Side-chain recognition between a nanobody and an RNA 2',3'-cyclic phosphodiesterase

The surface this nanobody covers on the RNA 2',3'-cyclic phosphodiesterase of Thermus thermophilus consists mainly of a helical stretch and neighbouring strands, where nonpolar side chains lie among charged ones. Every statement about binding here is inferred from computed structures, and nothing has been measured.

Target sequence: MRLFYAVFLPEEVRAALVEAQTKVRPFRGWKPVPPHQLHLTLLFLGERPEEELPDYLALGHRLARLEAPFRARLRGTGYFPNEGTPRVWFAKAEAEGFLRLAEGLRAGVEELLGEEAVRIPGWDKPFKPHITLARRKAPAPRVPPVLFGLEWPVEGFALVRSELKPKGPVYTVLEKFSLRGEHGREQAQGPGERPEGD

Starting nanobody: EVQLVESGGGLVQPGGSLTLSCAASGSTSGIFFMAWYRQAPGKKRELVAGITSSGVTIYMDSVKGRFTISRDNAKNSVYLQMNSLRAEDTAVYYCAAYALLRKPRQYWGQGTLVTVSS

In silico complex, binder last:
């Protein structure tokens, strides 16, 4: 199964990104991401054996207990891979919490897979938190830059399955992980928060 | 502690059906994933079907469209409906539960034998 961890967006943030997507309407060469598929990828896992699924679920739940909710900010737009070859148009998203989650997920996957983790496509690339707005499918000019003045609370992330179909990817959220921790510190558990099977 | 008890295994003809049941007892509130595994003689144990606490299901390719996993959260139970059974489905079937404590923990049932034979 093809897996990734992602942050999905509240309605206000999605609406702002959809408004920005209207700027590609004059250019047939840009294909906008469907509004319900707008997300920030924390870590791509690629194609993984189905028997590994419980390990990725456990990792997500473990990190969610360590990280508190945090605020994120939309910034301006940009392109991948670069200035001269704009193939992906994206919105920049900024929060230290994204960096902590991505690094915690990366460290957890390295613990699970050992040296095999480096075989995951793009594993050696730096993490750049972003939300893909559109992909270039044919020649088209660059879209005018968009600036956002929006902040939002990030309260969770998800493990997602991607299925590649002729009409594009289909995403299934396998599990949502609500952030319940405190930044950089575990608290002593009260009686009502004690894990079962302790 | 989580204890898992499987039932519903047996002998069935090719094309027949069985329902496997797994009841979880003990400290069950931290369970985030339950699954059925199987192990045929001389083979490695393999995941057959799984279900998350939110009700999302997964299946191995060879059982898609034939097997259905479901759960009853009130009873802390999972079920495997096995239809259109084939000789290659002959195995010991194990229930597994995955719980989050301070660290993830995995629990196994004793197994139930399914034999598909004419």
């Amino acid at each position: 199964m093809r897996l990734f961890y992602a942050v999905f967006l509240p309605e206000e943030v999605r609406a702002a990104l959809v408004e920005a997507q209207t700027k590609v309407r004059p250019f047939r060469g840009w294909k906008p991401v469907p509004p319900h598929q707008l997300h920030l990828t924390l870590l791509f896992l690629g194609e993984r054996p189905e028997e590994e699924l419980p390990d990725y679920l456990a990792l997500g739940h473990r990190l969610a207990r360590l990280e508190a909710p945090f605020r994120a900010r939309l910034r301006g737009t940009g392109y991948f891979p670069n200035e001269g070859t704009p193939r992906v148009w994206f919105a920049k998203a900024e929060a230290e919490g994204f960096l902590r989650l991505a690094e915690g997920l990366r460290a957890g996957v390295e613990e699970l897979l050992g040296e095999e983790a480096v075989r995951i496509p793009g594993w050696d690339k730096p993490f750049k938190p972003h939300i893909t707005l559109a992909r270039r499918k044919a020649p088209a000019p660059r879209v005018p830059p968009v600036l956002f003045g929006l902040e939002w609370p990030v309260e969770g992330f998800a493990l997602v399955r991607s299925e590649l179909k002729p009409k594009g990817p289909v995403y299934t959220v396998l599990e949502k992980f609500s952030l319940r921790g405190e930044h950089g510190r575990e608290q002593a558990q009260g009686p009502g928060e004690r894990p079962e099977g302790d | 502690e989580v204890q898992l008890v499987e039932s519903g295994g047996g002998l069935v003809q090719p094309g027949g059906s069985l329902t496997l049941s797994c009841a979880a007892s003990g400290s069950t509130s931290g369970i985030f994933f339950m699954a059925w595994y199987r192990q045929a003689p001389g083979k490695k144990r393999e995941l057959v079907a799984g279900i998350t606490s939110s009700g999302v299901t997964i299946y191995m390719d060879s059982v898609k469209g034939r097997f259905t996993i479901s759960r009853d959260n009130a009873k802390n139970s999972v079920y495997l409906q096995m239809n259109s059974l084939r000789a290659e489905d002959t195995a010991v079937y194990y229930c597994a539960a995955y719980a989050l404590l301070r660290k993830p923990r995995q629990y196994w049932g004793q197994g139930t034998l399914v034999t598909v034979s004419s």

Residues are numbered sequentially along each chain, not by an antibody scheme, and all mutations are in the nanobody.

The first mutant has histidine in place of Phe32 in CDR1, and predicted affinity decreases sharply. The phenyl ring lies against the target's helical Leu57, Ala58 and His61, whereas the mutant cannot be placed reliably. Histidine is probably too polar for this patch.

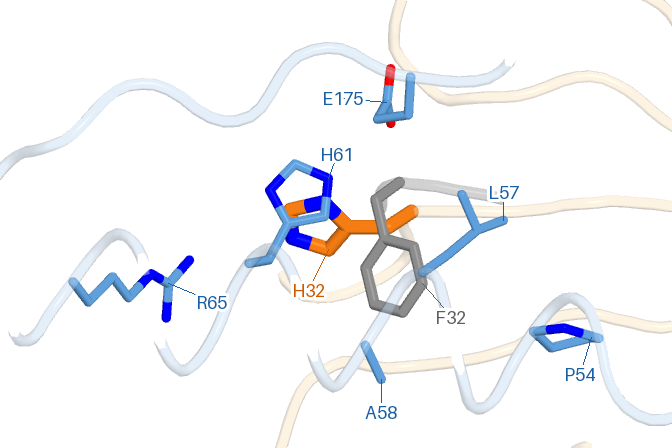
Histidine in place of Phe32 near target Leu57, Ala58 and His61, with the old side chain gray, the new one orange and target residues blue. These views use one predicted model apiece and draw its polar contacts as dashes; the text follows the consensus of the predictions, so the two can differ.

Glycine in place of Leu101, glutamate in place of Arg102 and lysine in place of Pro104, all in CDR3, leave computed binding about level with the start. Proline touches target Ala58; in a shifted pose, lysine also reaches Pro54 and forms a salt bridge with Asp55. Position 101 loses its backbone hydrogen bond to target Arg65, so gains and losses may cancel.

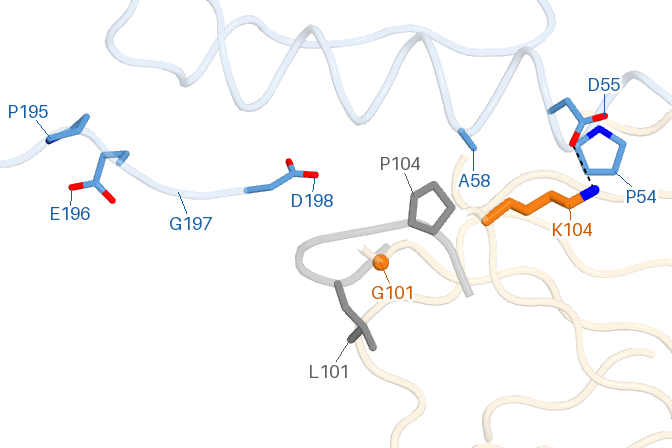
Lysine in place of Pro104 and glycine in place of Leu101, with target Pro54, Asp55 and Ala58.

With glutamate in place of Leu100 and glutamine in place of Tyr107, predicted affinity increases slightly. Leucine rests against the target's His61 and Arg65, while glutamate hydrogen-bonds to His61 and pairs with Arg180. An acid plausibly suits this basic corner, and position 107 makes no lasting contact, though the two CDR3 mutations are not separated here. This becomes the best design so far.

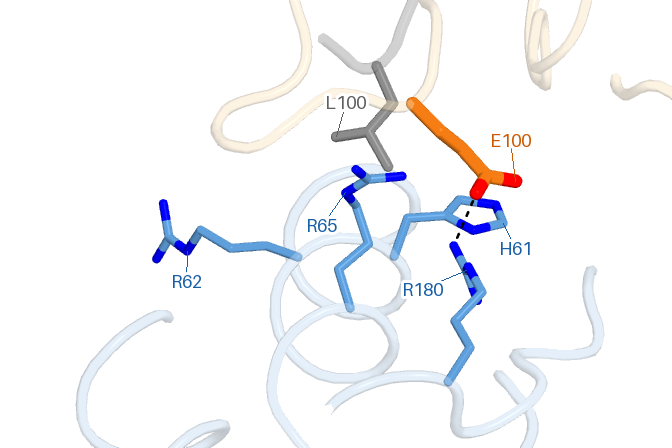
Glutamate in place of Leu100, with target His61, Arg65 and Arg180.

Adding leucine in place of Ser29, tyrosine in place of Phe33 and alanine in place of Val56 is predicted to strengthen binding. Tyr33 in CDR1 extends the ring's contacts from target Pro54 and Leu57 to Leu53. Ala56 in CDR2 meets target Leu174 as valine does, and the nanobody's Leu29 has no stable partner. Wider coverage of the helix may explain the gain, but no mutation is isolated. All three pass into the best design so far.

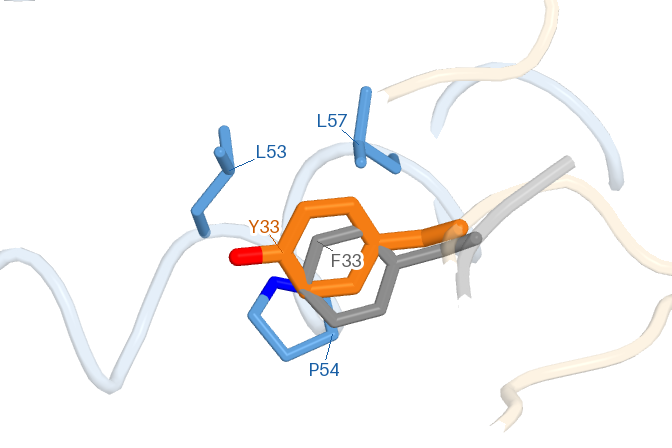
Tyrosine in place of Phe33, with target Leu53, Pro54 and Leu57.

Valine in place of Ala56 with lysine in place of Pro104 has an essentially neutral predicted effect. Either residue at 56 touches target Leu174, and neither at 104 holds a contact. CDR2 loses hydrogen bonds to the target's strand while framework Met60 gains contact with target Glu50. Neither mutation is kept.

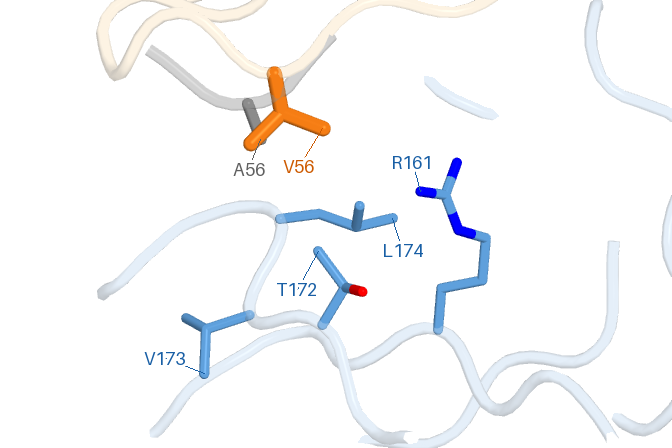
Valine in place of Ala56, with target Val173 and Leu174.

When isoleucine stands in place of Tyr33 and asparagine in place of Ser54, computed binding goes down steeply. The original residues cover the target's helix and hydrogen-bond to its Glu175, respectively. The mutant yields no dependable complex, so its contacts cannot show which loss matters.

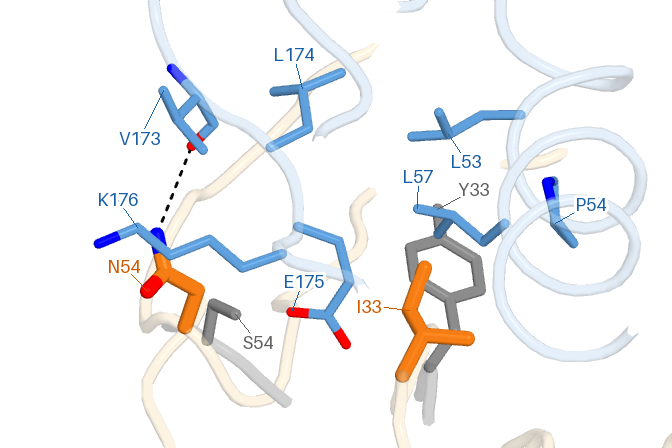
Isoleucine in place of Tyr33 and asparagine in place of Ser54, with target Leu53, Leu57 and Glu175.

Predicted affinity hardly changes with valine in place of Phe32. The smaller side chain gives up target Ala58 but still reaches Leu57 and His61, suggesting that nonpolar character matters more here than a ring. The best design so far retains phenylalanine.

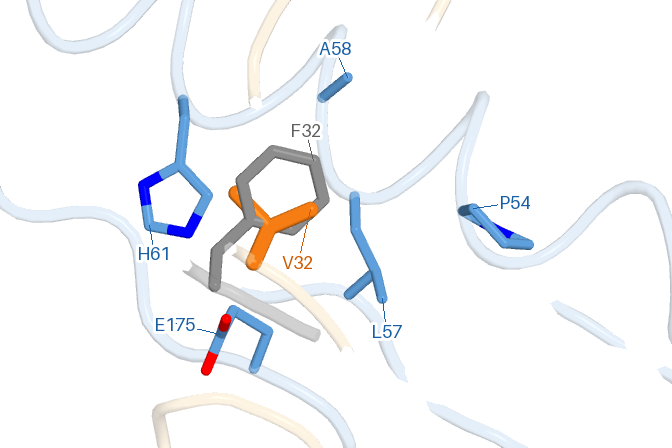
Valine in place of Phe32, with target Leu57, Ala58 and His61.

A mutant with lysine in place of Ser54, leucine in place of Glu100 and glycine in place of Leu101 roughly matches the best design so far in computed binding. Lysine trades serine's side-chain hydrogen bond for contact along the target strand from Val173 to Lys176. Leucine forfeits salt bridges to target Arg65 and Arg180, while the glycine backbone bonds to Arg65. These changes may offset one another, and none is retained.

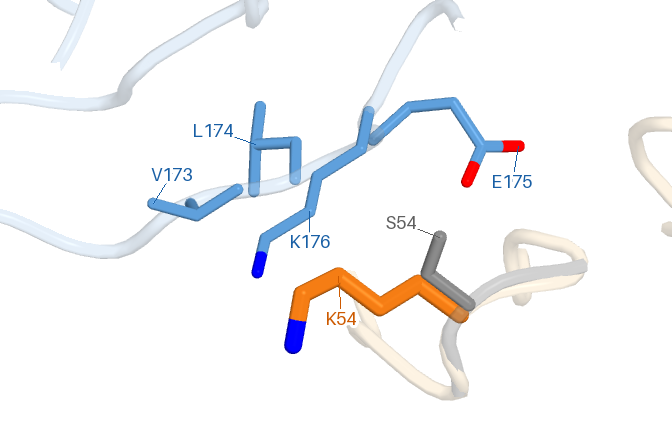
Lysine in place of Ser54, with target Val173 to Lys176.

The predicted effect of histidine in place of Ser53 and tyrosine in place of Ile58, both in CDR2, is strongly negative. Serine hydrogen-bonds to target Glu175, which histidine only grazes. Isoleucine fits against the target's Met1, Glu50 and Leu53, and tyrosine loses Leu53. Either replacement may be too bulky for its site.

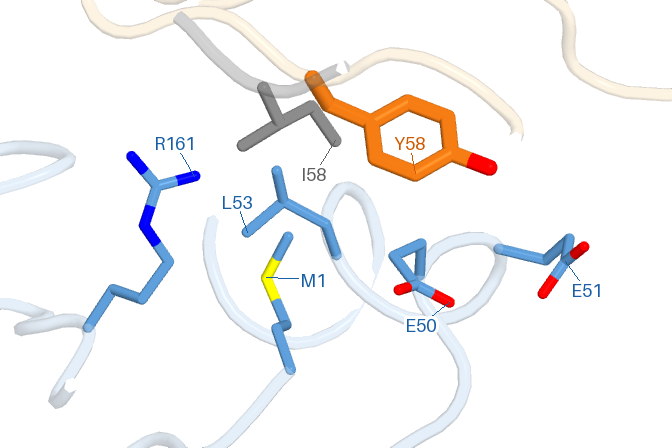
Tyrosine in place of Ile58, with target Met1, Glu50 and Leu53.

Leucine in place of Tyr33, lysine in place of Thr52 and valine in place of Ala56 are together predicted to weaken binding greatly. Thr52 in CDR2 normally sits between target Leu57 and Leu174 and hydrogen-bonds to the latter's backbone. No reliable arrangement emerges for the mutant. Since valine at 56 is tolerated elsewhere, the likelier causes are the lost ring and a long, charged side chain between two leucines.

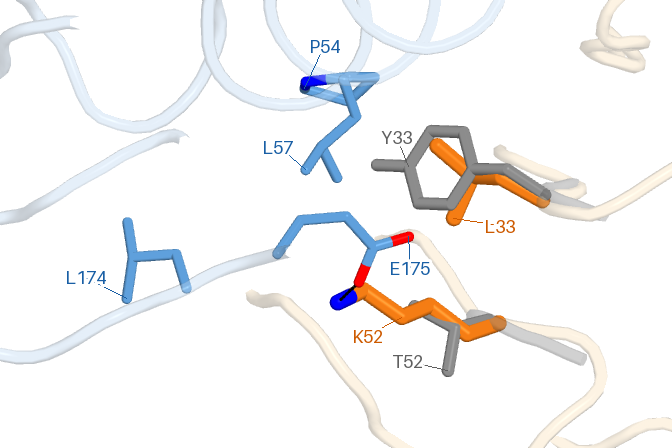
Lysine in place of Thr52 and leucine in place of Tyr33 near target Leu57 and Leu174, with the old binder laid onto the new pose.

Predicted affinity also decreases sharply with leucine in place of Phe32, isoleucine in place of Thr52 and glutamine in place of Ser53, and the mutant's position on the target is uncertain. Position 32 accepts valine, so suspicion falls on the two small hydroxyl residues, which otherwise hydrogen-bond to the target's Leu174 and Glu175.

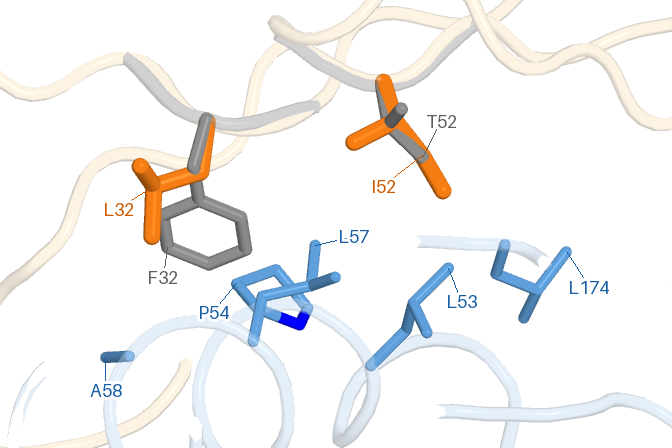
Leucine in place of Phe32 and isoleucine in place of Thr52 near target Leu57, Ala58 and Leu174, with the old binder overlaid on the new pose.

With tyrosine in place of Ser53, leucine in place of Ile58 and glutamate in place of Leu101, computed binding goes down. Tyrosine bonds to target Glu175 through backbone, and position 101 loses a faint contact with target Arg65. Leucine merely brushes the target's Met1, Glu50 and Leu53, where isoleucine sits closely, so the branching of this side chain may matter.

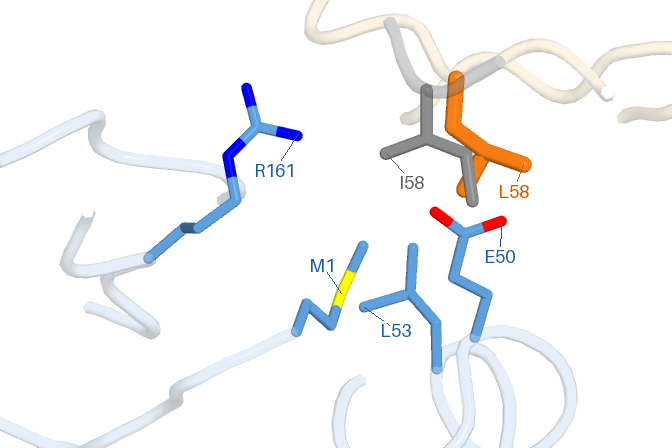
Leucine in place of Ile58, with target Met1, Glu50 and Leu53.

Leucine in place of Glu100, on its own, has a negative predicted effect. The hydrogen bond to target His61 and the salt bridges to Arg65 and Arg180 disappear. The nanobody shifts, and leucine takes over the helical patch that its Phe32 vacates. This supports a preference for the acid in an otherwise unchanged loop.

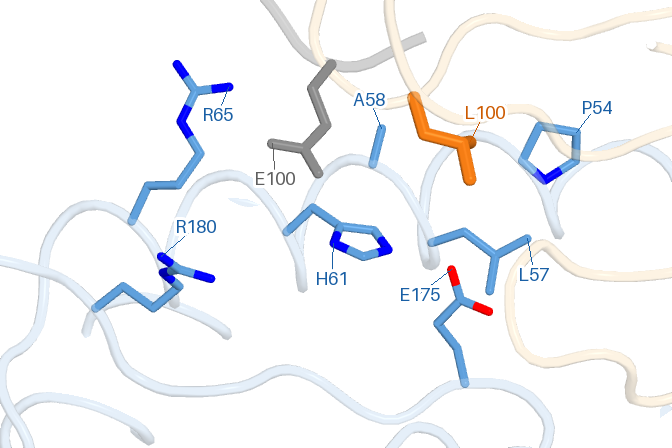
Leucine in place of Glu100, with target Leu57, His61, Arg65 and Arg180.

Combining isoleucine in place of Tyr33, leucine in place of Thr52 and glutamine in place of Leu101 is predicted to weaken binding severely. Of the tyrosine's target partners, isoleucine keeps only Leu57. The nanobody moves, and its positions 52, 53 and 54 all lose their hydrogen bonds to the strand. New contacts, including one between the glutamine and the target's terminal Asp198, apparently do not compensate.

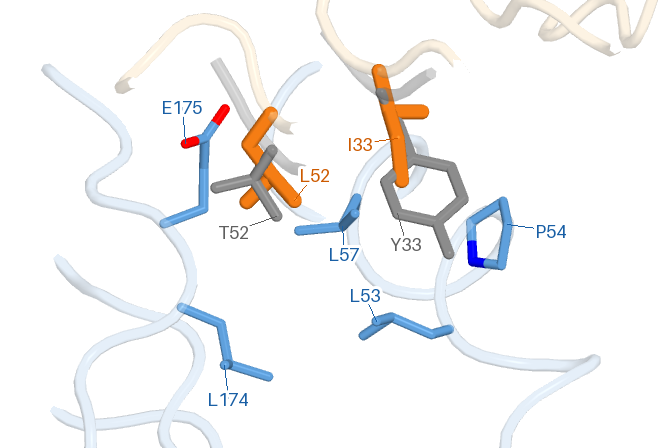
Leucine in place of Thr52 and isoleucine in place of Tyr33, with target Leu57, Leu174 and Glu175.

For lysine in place of Thr52, asparagine in place of Ser53 and valine in place of Ala56, computed binding goes far down. The original residues hold the target's Leu174 and Glu175, and the mutant has no trustworthy pose. Because the nanobody's Tyr33 is intact, disturbing CDR2 appears sufficient to undo the modelled interface.

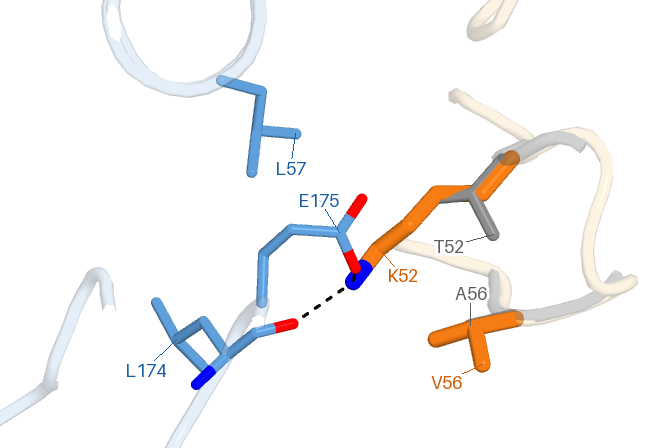
Lysine in place of Thr52 and valine in place of Ala56 near target Leu57, Leu174 and Glu175, with the old binder superposed on the new pose.

Isoleucine in place of Phe32 leaves predicted affinity about the same. It covers target Leu57, Ala58 and His61 just as the ring does, again suggesting that several nonpolar shapes can serve here. Phenylalanine stays in the best design so far.

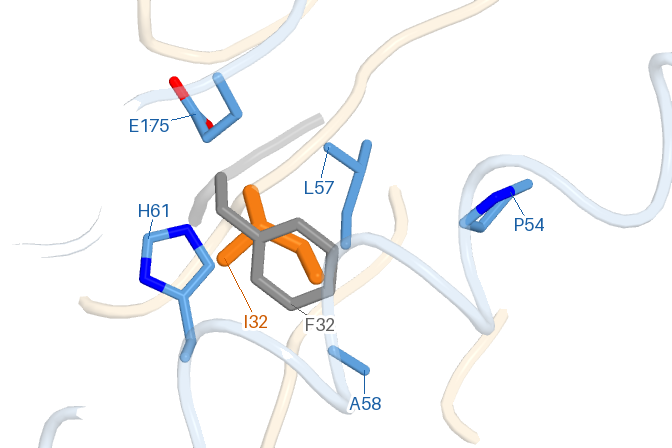
Isoleucine in place of Phe32, with target Leu57, Ala58 and His61.

With leucine in place of Glu100, glycine in place of Leu101 and isoleucine in place of Arg105, computed binding holds roughly steady. Leucine keeps contact with target His61 but loses the salt bridges, and neither residue at 105 has a regular partner. Both mutants that tolerate losing the glutamate carry Gly101, which may let the loop adjust, though the contacts do not establish this. The mutations are not kept.

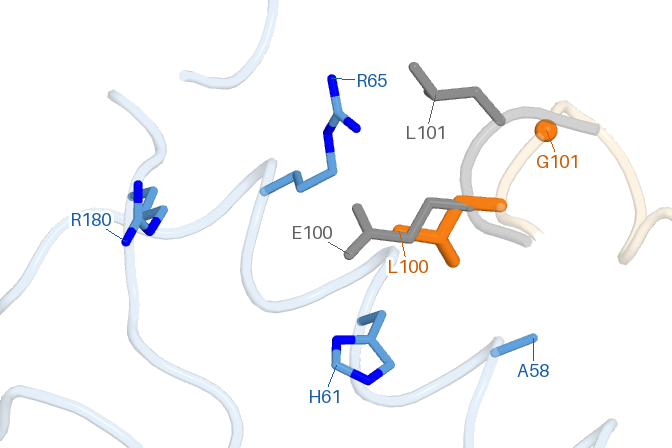
Leucine in place of Glu100 and glycine in place of Leu101, with target His61, Arg65 and Arg180.

Isoleucine in place of Tyr33, as a single mutation, makes predicted affinity decrease steeply. Without the ring across target Leu53, Pro54 and Leu57, no convincing complex forms. A shorter, branched side chain probably cannot span this surface, and that alone could account for the earlier mutants containing Ile33.

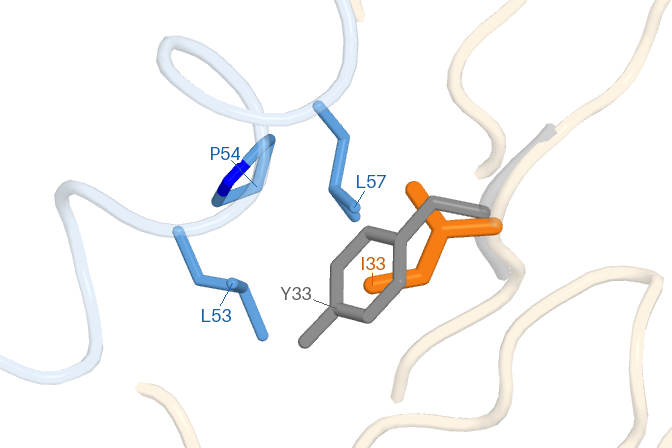
Isoleucine in place of Tyr33, with target Leu53, Pro54 and Leu57.

Isoleucine in place of Ser54 makes computed binding go up by a large margin. Serine's hydrogen bonds to target Glu175 give way to close contact along Val173, Leu174 and Glu175, and framework Met60 meets target Glu50. Burying this stretch of strand is plausibly worth more than hydrogen bonds for which water competes. The mutation is kept.

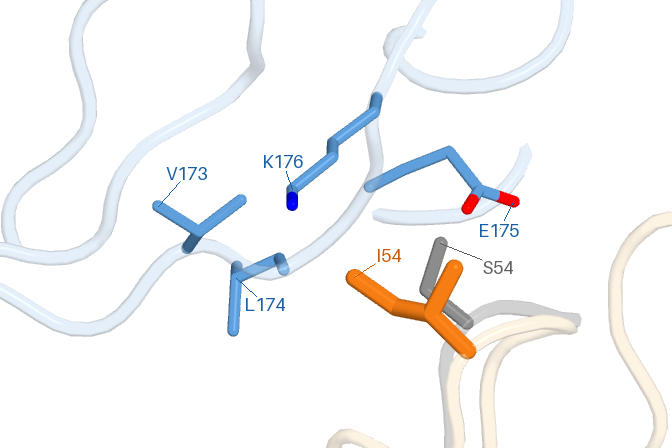
Isoleucine in place of Ser54, with target Val173, Leu174 and Glu175.

This mutant is the best design overall, with a confidently modelled interface and a predicted affinity far above that of the start. It differs from the starting nanobody by Leu29, Tyr33, Ile54, Ala56, Glu100 and Gln107.

Final nanobody: EVQLVESGGGLVQPGGSLTLSCAASGSTLGIFYMAWYRQAPGKKRELVAGITSIGATIYMDSVKGRFTISRDNAKNSVYLQMNSLRAEDTAVYYCAAYAELRKPRQQWGQGTLVTVSS

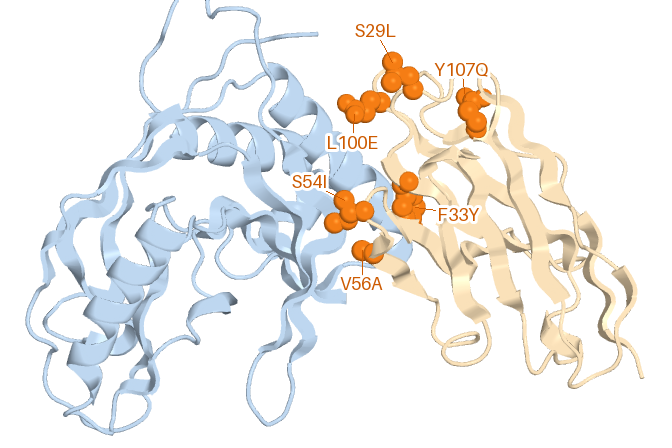
The final complex, with the target pale blue, the nanobody pale orange and side chains that differ from the start as orange spheres.

Against the target's helix, the predictions favor an aromatic ring at nanobody position 33 and a nonpolar side chain at 32, where phenylalanine, valine and isoleucine all serve. Along the strand they favor isoleucine at 54, with alanine or valine at 56. Thr52, Ser53 and Ile58 appear worth preserving, although that evidence comes only from combined mutations. Glutamate is preferred at 100, facing the target's Arg65 and Arg180, but leucine is tolerated in mutants that also carry Gly101. The predictions disfavor histidine at 32, aliphatic replacements at 33 and, less certainly, larger side chains at 52 and 53.